Scientist: The target is a DUF4358 domain-containing protein from unclassified Lachnospiraceae: MRHSMRRRCTSLLLVLSLAATAFTGCSGKSKSVDAIRVGKAMQKEATTFPELKVITSKDKDADLNFTALCNYDYDRVESYYYAYAKDGSASEIAVISLKDASDASSLMSSLKDHVKTRQGTMQEYSPEQVDMVEAYLLKHQKNAVTLVIGPQNGIVEKVFEKEVKGE

The starting binder is a nanobody: QVQLQESGGGLVQAGGSLRLSCAASGSSEIIFMSDWDRQAPGKQRELVATIEFFGVALYADSVKGRFTISRDNAKNTVYLQMNSLKPEDTAVYYCNARVRTKKGKTYKYWGQGTQVTVSS

Structure prediction before any mutation:
Amino acid sequence: MRHSMRRRCTSLLLVLSLAATAFTGCSGKSKSVDAIRVGKAMQKEATTFPELKVITSKDKDADLNFTALCNYDYDRVESYYYAYAKDGSASEIAVISLKDASDASSLMSSLKDHVKTRQGTMQEYSPEQVDMVEAYLLKHQKNAVTLVIGPQNGIVEKVFEKEVKGE
Amino acid sequence: QVQLQESGGGLVQAGGSLRLSCAASGSSEIIFMSDWDRQAPGKQRELVATIEFFGVALYADSVKGRFTISRDNAKNTVYLQMNSLKPEDTAVYYCNARVRTKKGKTYKYWGQGTQVTVSS
């Protein structure tokens, strides 16, 4: 047991750490992008954004809170990070990790409806923000989808790509 | 079976205050976003104020500083506090609400309107 366990602990440690980085085997099981980790990394580099409040899939009432972002079936969501402005700015950062990557197209359609709602609200109440909303970033990579509205989205797009790739 | 119930309208003298309420009942659906609109006789309907799920509010220029929209998610109710009322605020006030379900459905409901009359 001790001899076998030491060798297996070394091998199991590698397998277990590969499970964390490569989902129990560094193969096609990289479906579980951690939206909270990715979203935090994106927000850290979003230095031109106003102050954002954050809700996540770890919060109390996370399923109810998710309806603030979009009208998607929460049972299909693995994790999410949603940072939004309290000051009437349309700026936001959202990352959603799906249980099944094949759902990405339907989720992106729901997020486009969210953007249309933001556009309509800004057109009526804050028309100077409409151009920023129309320049939104919506991108899918692996089982993760991101929506970003804000100044200089290009920086956060690169962070999203890098962090999802490292999953 | 969501229904919106508006209340709180009435007759008030210029400079006075009213508080309108818009309560959603009949389901577990939560107001994601709500607007107050108004329509005076012979005029087009105009937007007054909007509030979203986390309480971020925006206002039409004509009411900024006088009106405050708020919400109580536990009661599924949206309020419009109207201060420093002017005769020009006389209108039927309509609430509407968009609700979302955890299953990805969105519904929009309209109230029937409540009359606000501001006398000079």

Colleague: Every structure and effect here comes from a computed prediction, not a measurement.

Scientist: How would you classify the effect of Y59W/K102H on the binder's affinity: enhancing, neutral or detrimental?

Colleague: Detrimental, in the prediction. K102, in CDR3, lies against target D63 and L64, forming a salt bridge with D63 and a backbone hydrogen bond with Y74. Histidine, shorter and mostly uncharged, only grazes that patch. Position 59 skims target Y125 either way, so I suspect K102H, though the pair can't establish that. A new salt bridge from binder E52 to target R118 doesn't compensate.

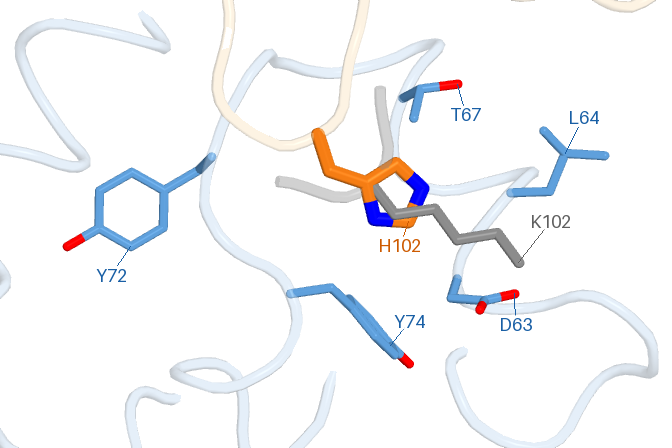
K102H, with the old side chain gray, the new one orange, and target D63, L64, T67, Y72 and Y74 blue. Throughout, dashed lines are the polar contacts of just the one model drawn; a bond that most other predictions lack is treated as absent in the text.

Scientist: Suppose I say V56W/R100F would impair recognition of the target. True?

Colleague: True, predicted recognition is severely impaired. V56, in CDR2, rests against target K86, while R100, in CDR3, hydrogen-bonds to the backbone of target T67 and A68. Phenylalanine's side chain cannot donate those bonds, and tryptophan adds considerable bulk. Either could matter, but the variant can't be placed reliably.

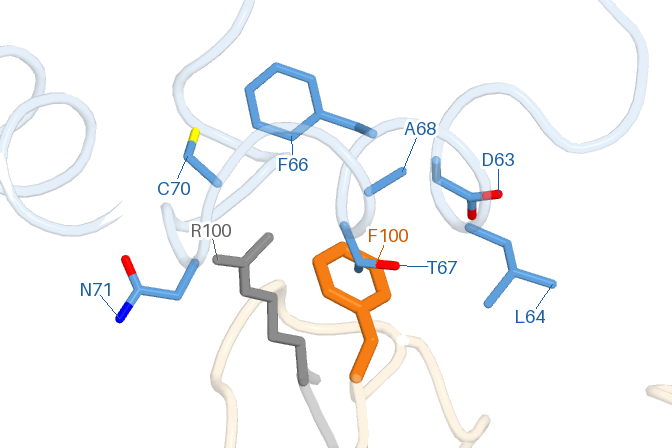
R100F laid onto the earlier pose, near target T67, A68, C70 and N71.

Scientist: With L58N, is binding tightened or loosened?

Colleague: Loosened, by the look of the model. Both side chains at this CDR2 position meet target Y125, but the binder shifts. Its F53 and F54 gain contacts, while its M33 leaves target T121 and its framework L47 leaves target E124 and Y125. A polar amide probably suits the tyrosine ring less well than leucine does.

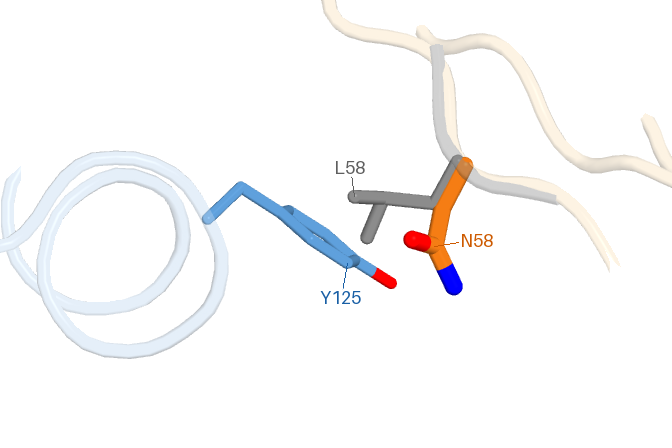
L58N beside target Y125, with the old binder laid onto the new pose.

Scientist: True or false: D35Y/F53S strengthens binding.

Colleague: False; predicted binding gets much weaker, with no dependable arrangement of the complex. D35, in CDR1, only brushes target Y125, whereas F53, in CDR2, covers target N65 and A68. Serine would give up that ring's surface, and tyrosine at 35 might crowd its neighbours. The effects can't be separated.

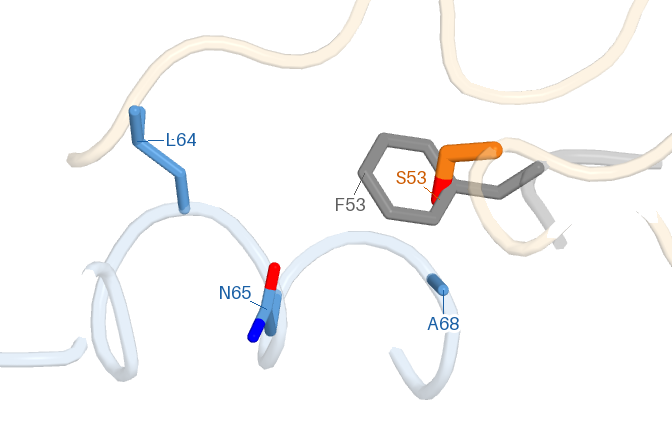
F53S with target L64, N65 and A68.

Scientist: Is F32V/F53P enhancing, neutral or detrimental for affinity?

Colleague: Strongly detrimental, as computed. F32, in CDR1, has just a glancing contact with target T67. Proline removes the ring facing target N65 and A68 and restricts the CDR2 backbone. That is a plausible cause, but valine may contribute, and the new contacts are too uncertain to read.

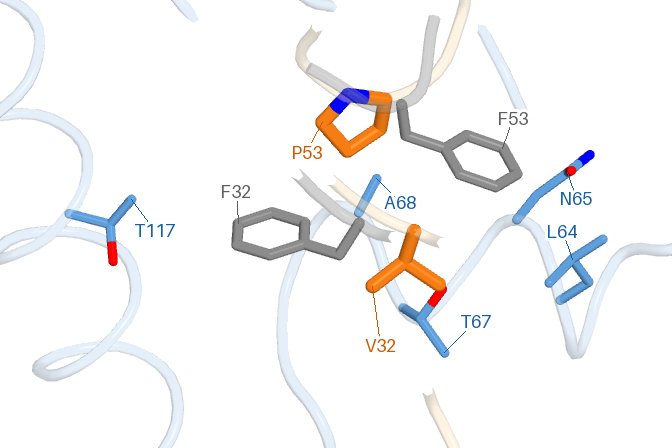
F53P and F32V with target L64, N65, T67, A68 and T117.

Scientist: Would it be true that F54Y/R100K impairs recognition?

Colleague: Yes, a large loss is predicted, and the binder sits differently. F54, in CDR2, nestles among target I55, N65, A68 and Y84. Tyrosine instead hydrogen-bonds to target Y82 and the A68 backbone, and reaches H114 and R118. Lysine at binder position 100 keeps target T67 but loses A68, C70 and N71. Both substitutions look conservative, yet an added hydroxyl or a lost guanidinium group may favor another fit.

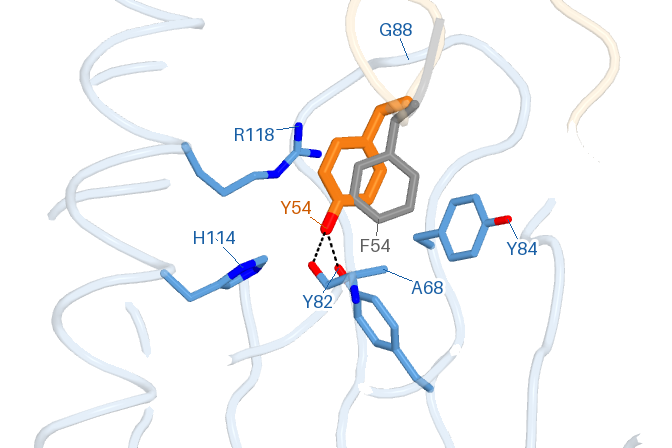
F54Y with target A68, Y82, Y84, H114 and R118, the old binder laid onto the new pose.

Scientist: Does D35V/F54D tighten or loosen binding?

Colleague: It is expected to loosen it greatly, and no trustworthy placement emerges. Aspartate would put a small, charged group where the binder's ring meets target I55 and Y84, which seems costly. Valine also removes a charge near target Y125, so the blame may be shared.

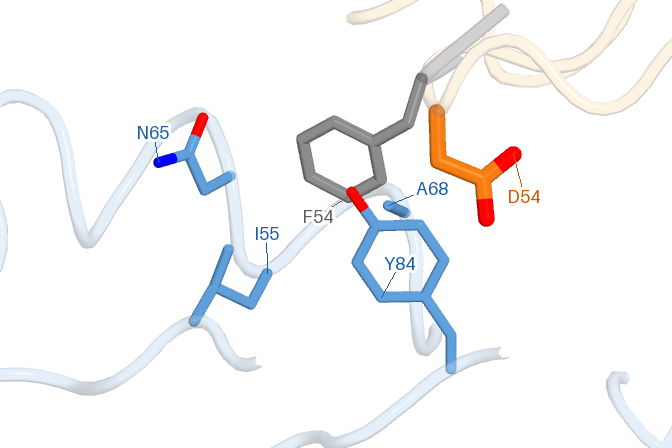
F54D laid onto the earlier pose, with target I55, N65, A68 and Y84.

Scientist: L58P strengthens binding: true or false?

Colleague: False; modelled binding gets far weaker. Proline still contacts target Y125, but the binder shifts, again pulling its M33 and L47 off target T121, E124 and Y125 despite gains elsewhere. As with asparagine, leucine's shape appears to be missed, and proline may also strain the backbone.

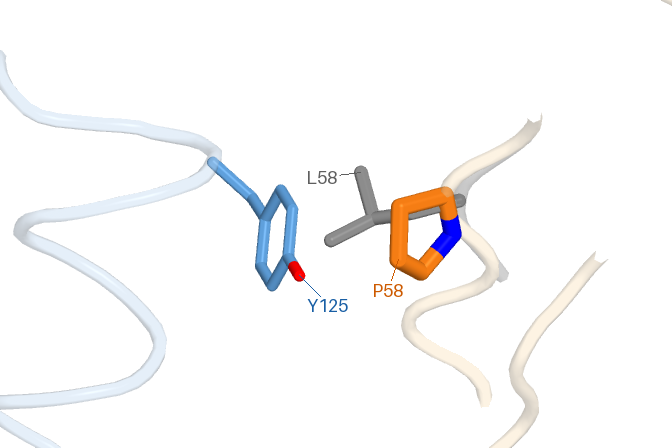
L58P beside target Y125, with the old binder laid onto the new pose.

Scientist: How does T101S classify: enhancing, neutral or detrimental?

Colleague: Enhancing for predicted affinity, so this variant replaces the starting sequence as the working design. Threonine and serine both hardly reach target T67, so local contacts don't explain it. Elsewhere, binder I30, F54 and L58 gain target T67, Y82 and M122, respectively, while binder K102 lets go of target D63, L64 and Y74. Losing a methyl group may let CDR3 settle differently.

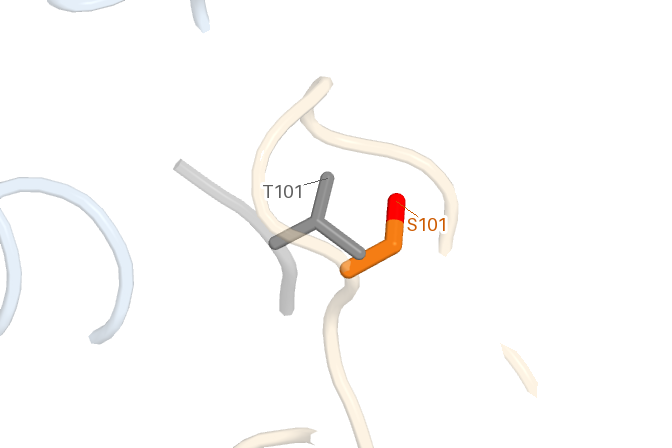
T101S, with no target residue close enough to be drawn.

Scientist: On that background, F54D/R100L would impair recognition. True?

Colleague: True, and badly, according to the prediction. Binder F54 now lies among target I55, N65, L69, Y82 and Y84, a largely hydrophobic setting ill suited to aspartate. Leucine cannot reproduce R100's hydrogen bonds to the target backbone. Both losses may count, though the variant's position is unresolved.

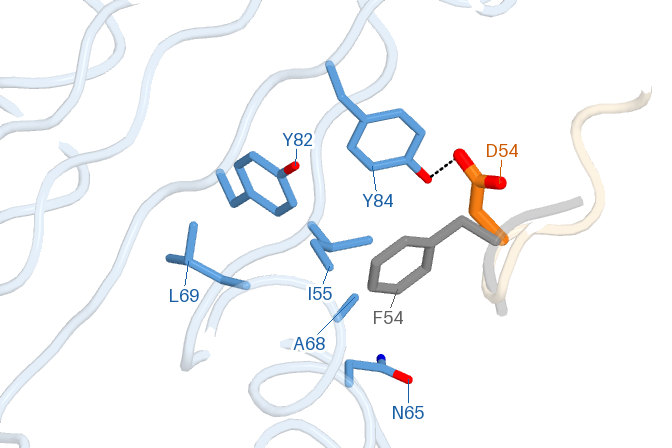
F54D with target I55, N65, A68, L69, Y82 and Y84.

Scientist: With K102R, is binding tighter or looser?

Colleague: Looser, going by the model. Lysine here only skims target T67, while arginine forms salt bridges with target D63 and D75. However, binder I30 loses target T67, binder F54 loses target Y82, and binder R100 loses its bond to target A68. The new charge pairs seem to come at the expense of the surrounding fit.

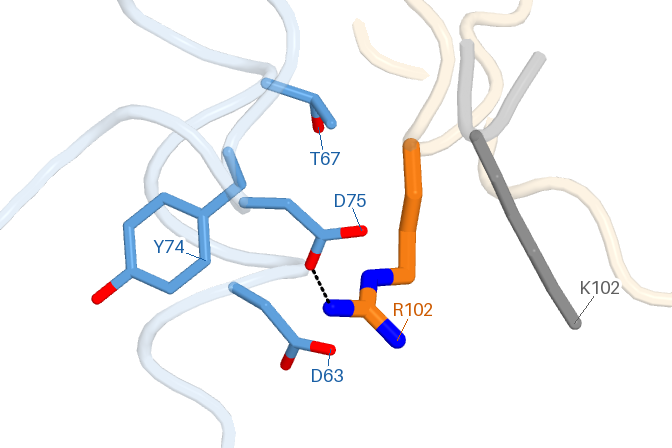
K102R with target D63, T67, Y74 and D75.

Scientist: True or false: G104L strengthens binding.

Colleague: False; computed binding is essentially unchanged. Glycine in CDR3 scarcely meets target N71 and Y72, while leucine leans on both and on D73. The extra contact brings no evident benefit, perhaps because this target loop is fairly polar. The working design keeps glycine.

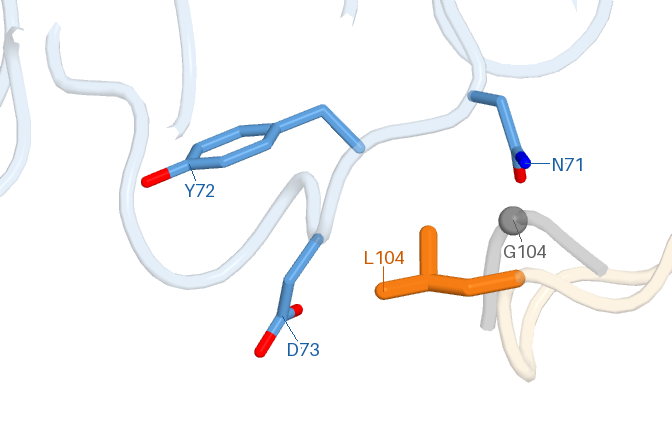
G104L with target N71, Y72 and D73.

Scientist: Would you call F53Y/T106E enhancing, neutral or detrimental?

Colleague: Enhancing, as predicted, and both join T101S in the working design. F53 sits against target L64 and A68; tyrosine keeps A68 and adds packing and a hydrogen bond with N65. Position 106 stays on the fringe of target N71. Binder M33 and R98 gain target T117, and binder K102 regains target D63. Meanwhile, binder I30 loses target L64 and T67, and binder A49 loses a backbone hydrogen bond to target Y125. A ring that also hydrogen-bonds is an appealing explanation, but neither substitution is tested alone.

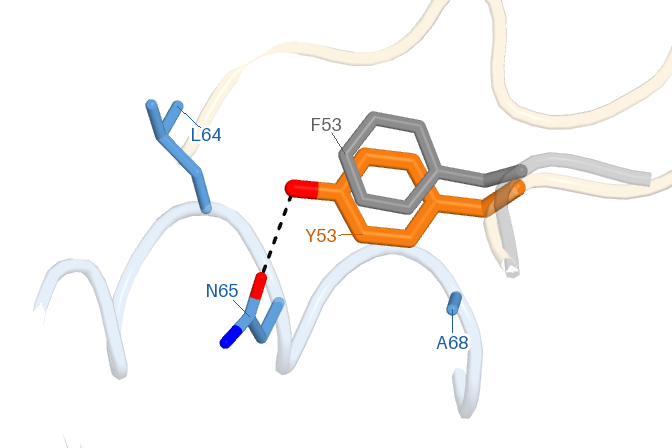
F53Y with target L64, N65 and A68.

Scientist: In this new working design, K102R would impair recognition. True?

Colleague: Not true; predicted recognition stays about steady, and lysine is retained. It already has the salt bridge to target D63 and the backbone bond to Y74. Arginine keeps both, trades packing against target L64 for Y74, and adds a bridge to D75. In neither background do extra salt bridges bring an improvement.

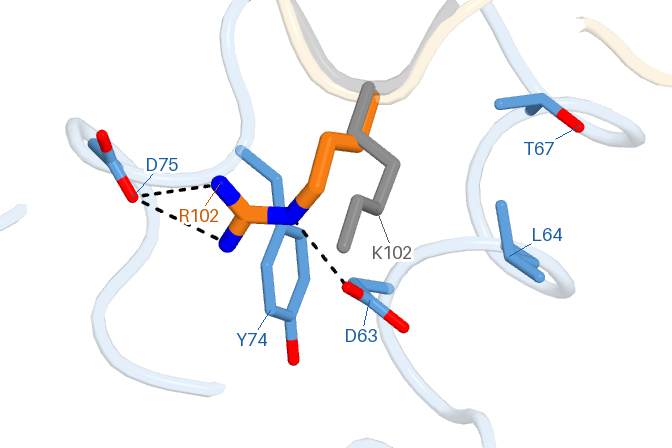
K102R with target D63, L64, T67, Y74 and D75.

Scientist: And does L58N tighten or loosen binding here?

Colleague: It loosens it, by the model's account. Asparagine still meets target Y125, but binder M33 loses target T117 and binder V56 loses target Y84. Again the losses appear elsewhere, suggesting that leucine helps seat the wider interface.

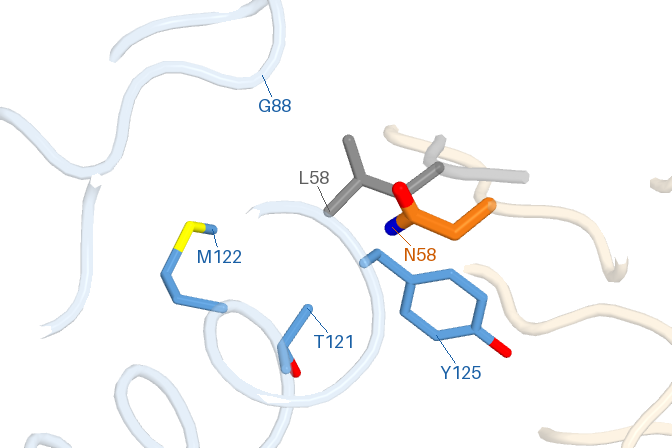
L58N with target G88, T121, M122 and Y125.

Scientist: True or false: L58N/K108H strengthens binding.

Colleague: False; binding is predicted to weaken. Position 108, in CDR3, has no consistent target contact with either side chain. Position 58 stays against target Y125, but binder T50, F54 and V56 lose target Y125, N65 and Y84, respectively. Since L58N is unfavorable alone, it is the likelier cause.

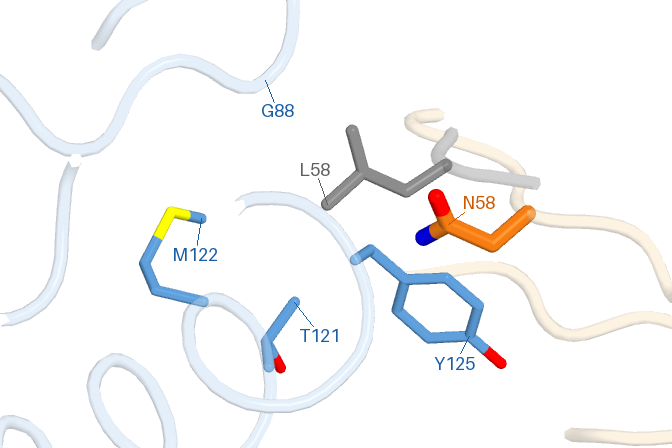
L58N, from L58N/K108H, with target G88, T121, M122 and Y125.

Scientist: Which design comes out best overall?

Colleague: The one carrying F53Y/T101S/T106E, with a confidently modelled interface and better predicted binding than the start: QVQLQESGGGLVQAGGSLRLSCAASGSSEIIFMSDWDRQAPGKQRELVATIEYFGVALYADSVKGRFTISRDNAKNTVYLQMNSLKPEDTAVYYCNARVRSKKGKEYKYWGQGTQVTVSS

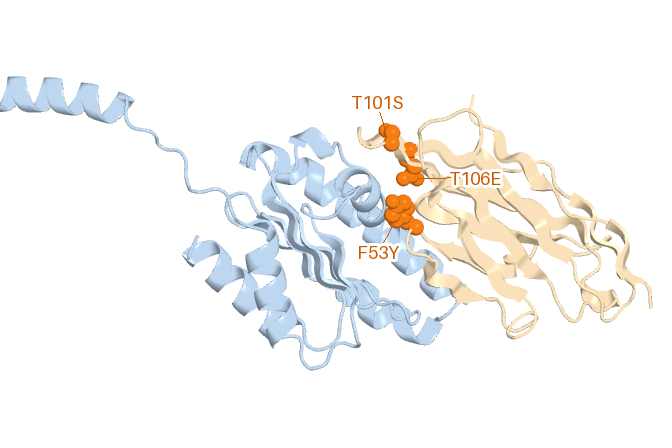
The final complex, with the target pale blue, the binder pale orange, and the side chains of Y53, S101 and E106 as orange spheres.

Scientist: So what does this target want from a binder?

Colleague: The predictions favor aromatic and hydrophobic side chains in CDR2. That means phenylalanine at 54 against target I55, A68, Y82 and Y84, and a ring at 53 over target N65 and A68, where tyrosine can also hydrogen-bond. Leucine at 58 joins binder L47 and T50 around target Y125.

In CDR3, they favor arginine at 100 bonding to the target backbone at T67, a small serine at 101, and lysines at 102 and 103 facing target D63 and D75. Binder F32, M33 and R98 add support at target T117.

They argue against asparagine or proline at 58, and show no gain from leucine at 104 or arginine at 102. Removing the ring at 53, or replacing F54 or R100, always accompanies a large predicted loss, although those substitutions come only in pairs, so their individual costs remain uncertain.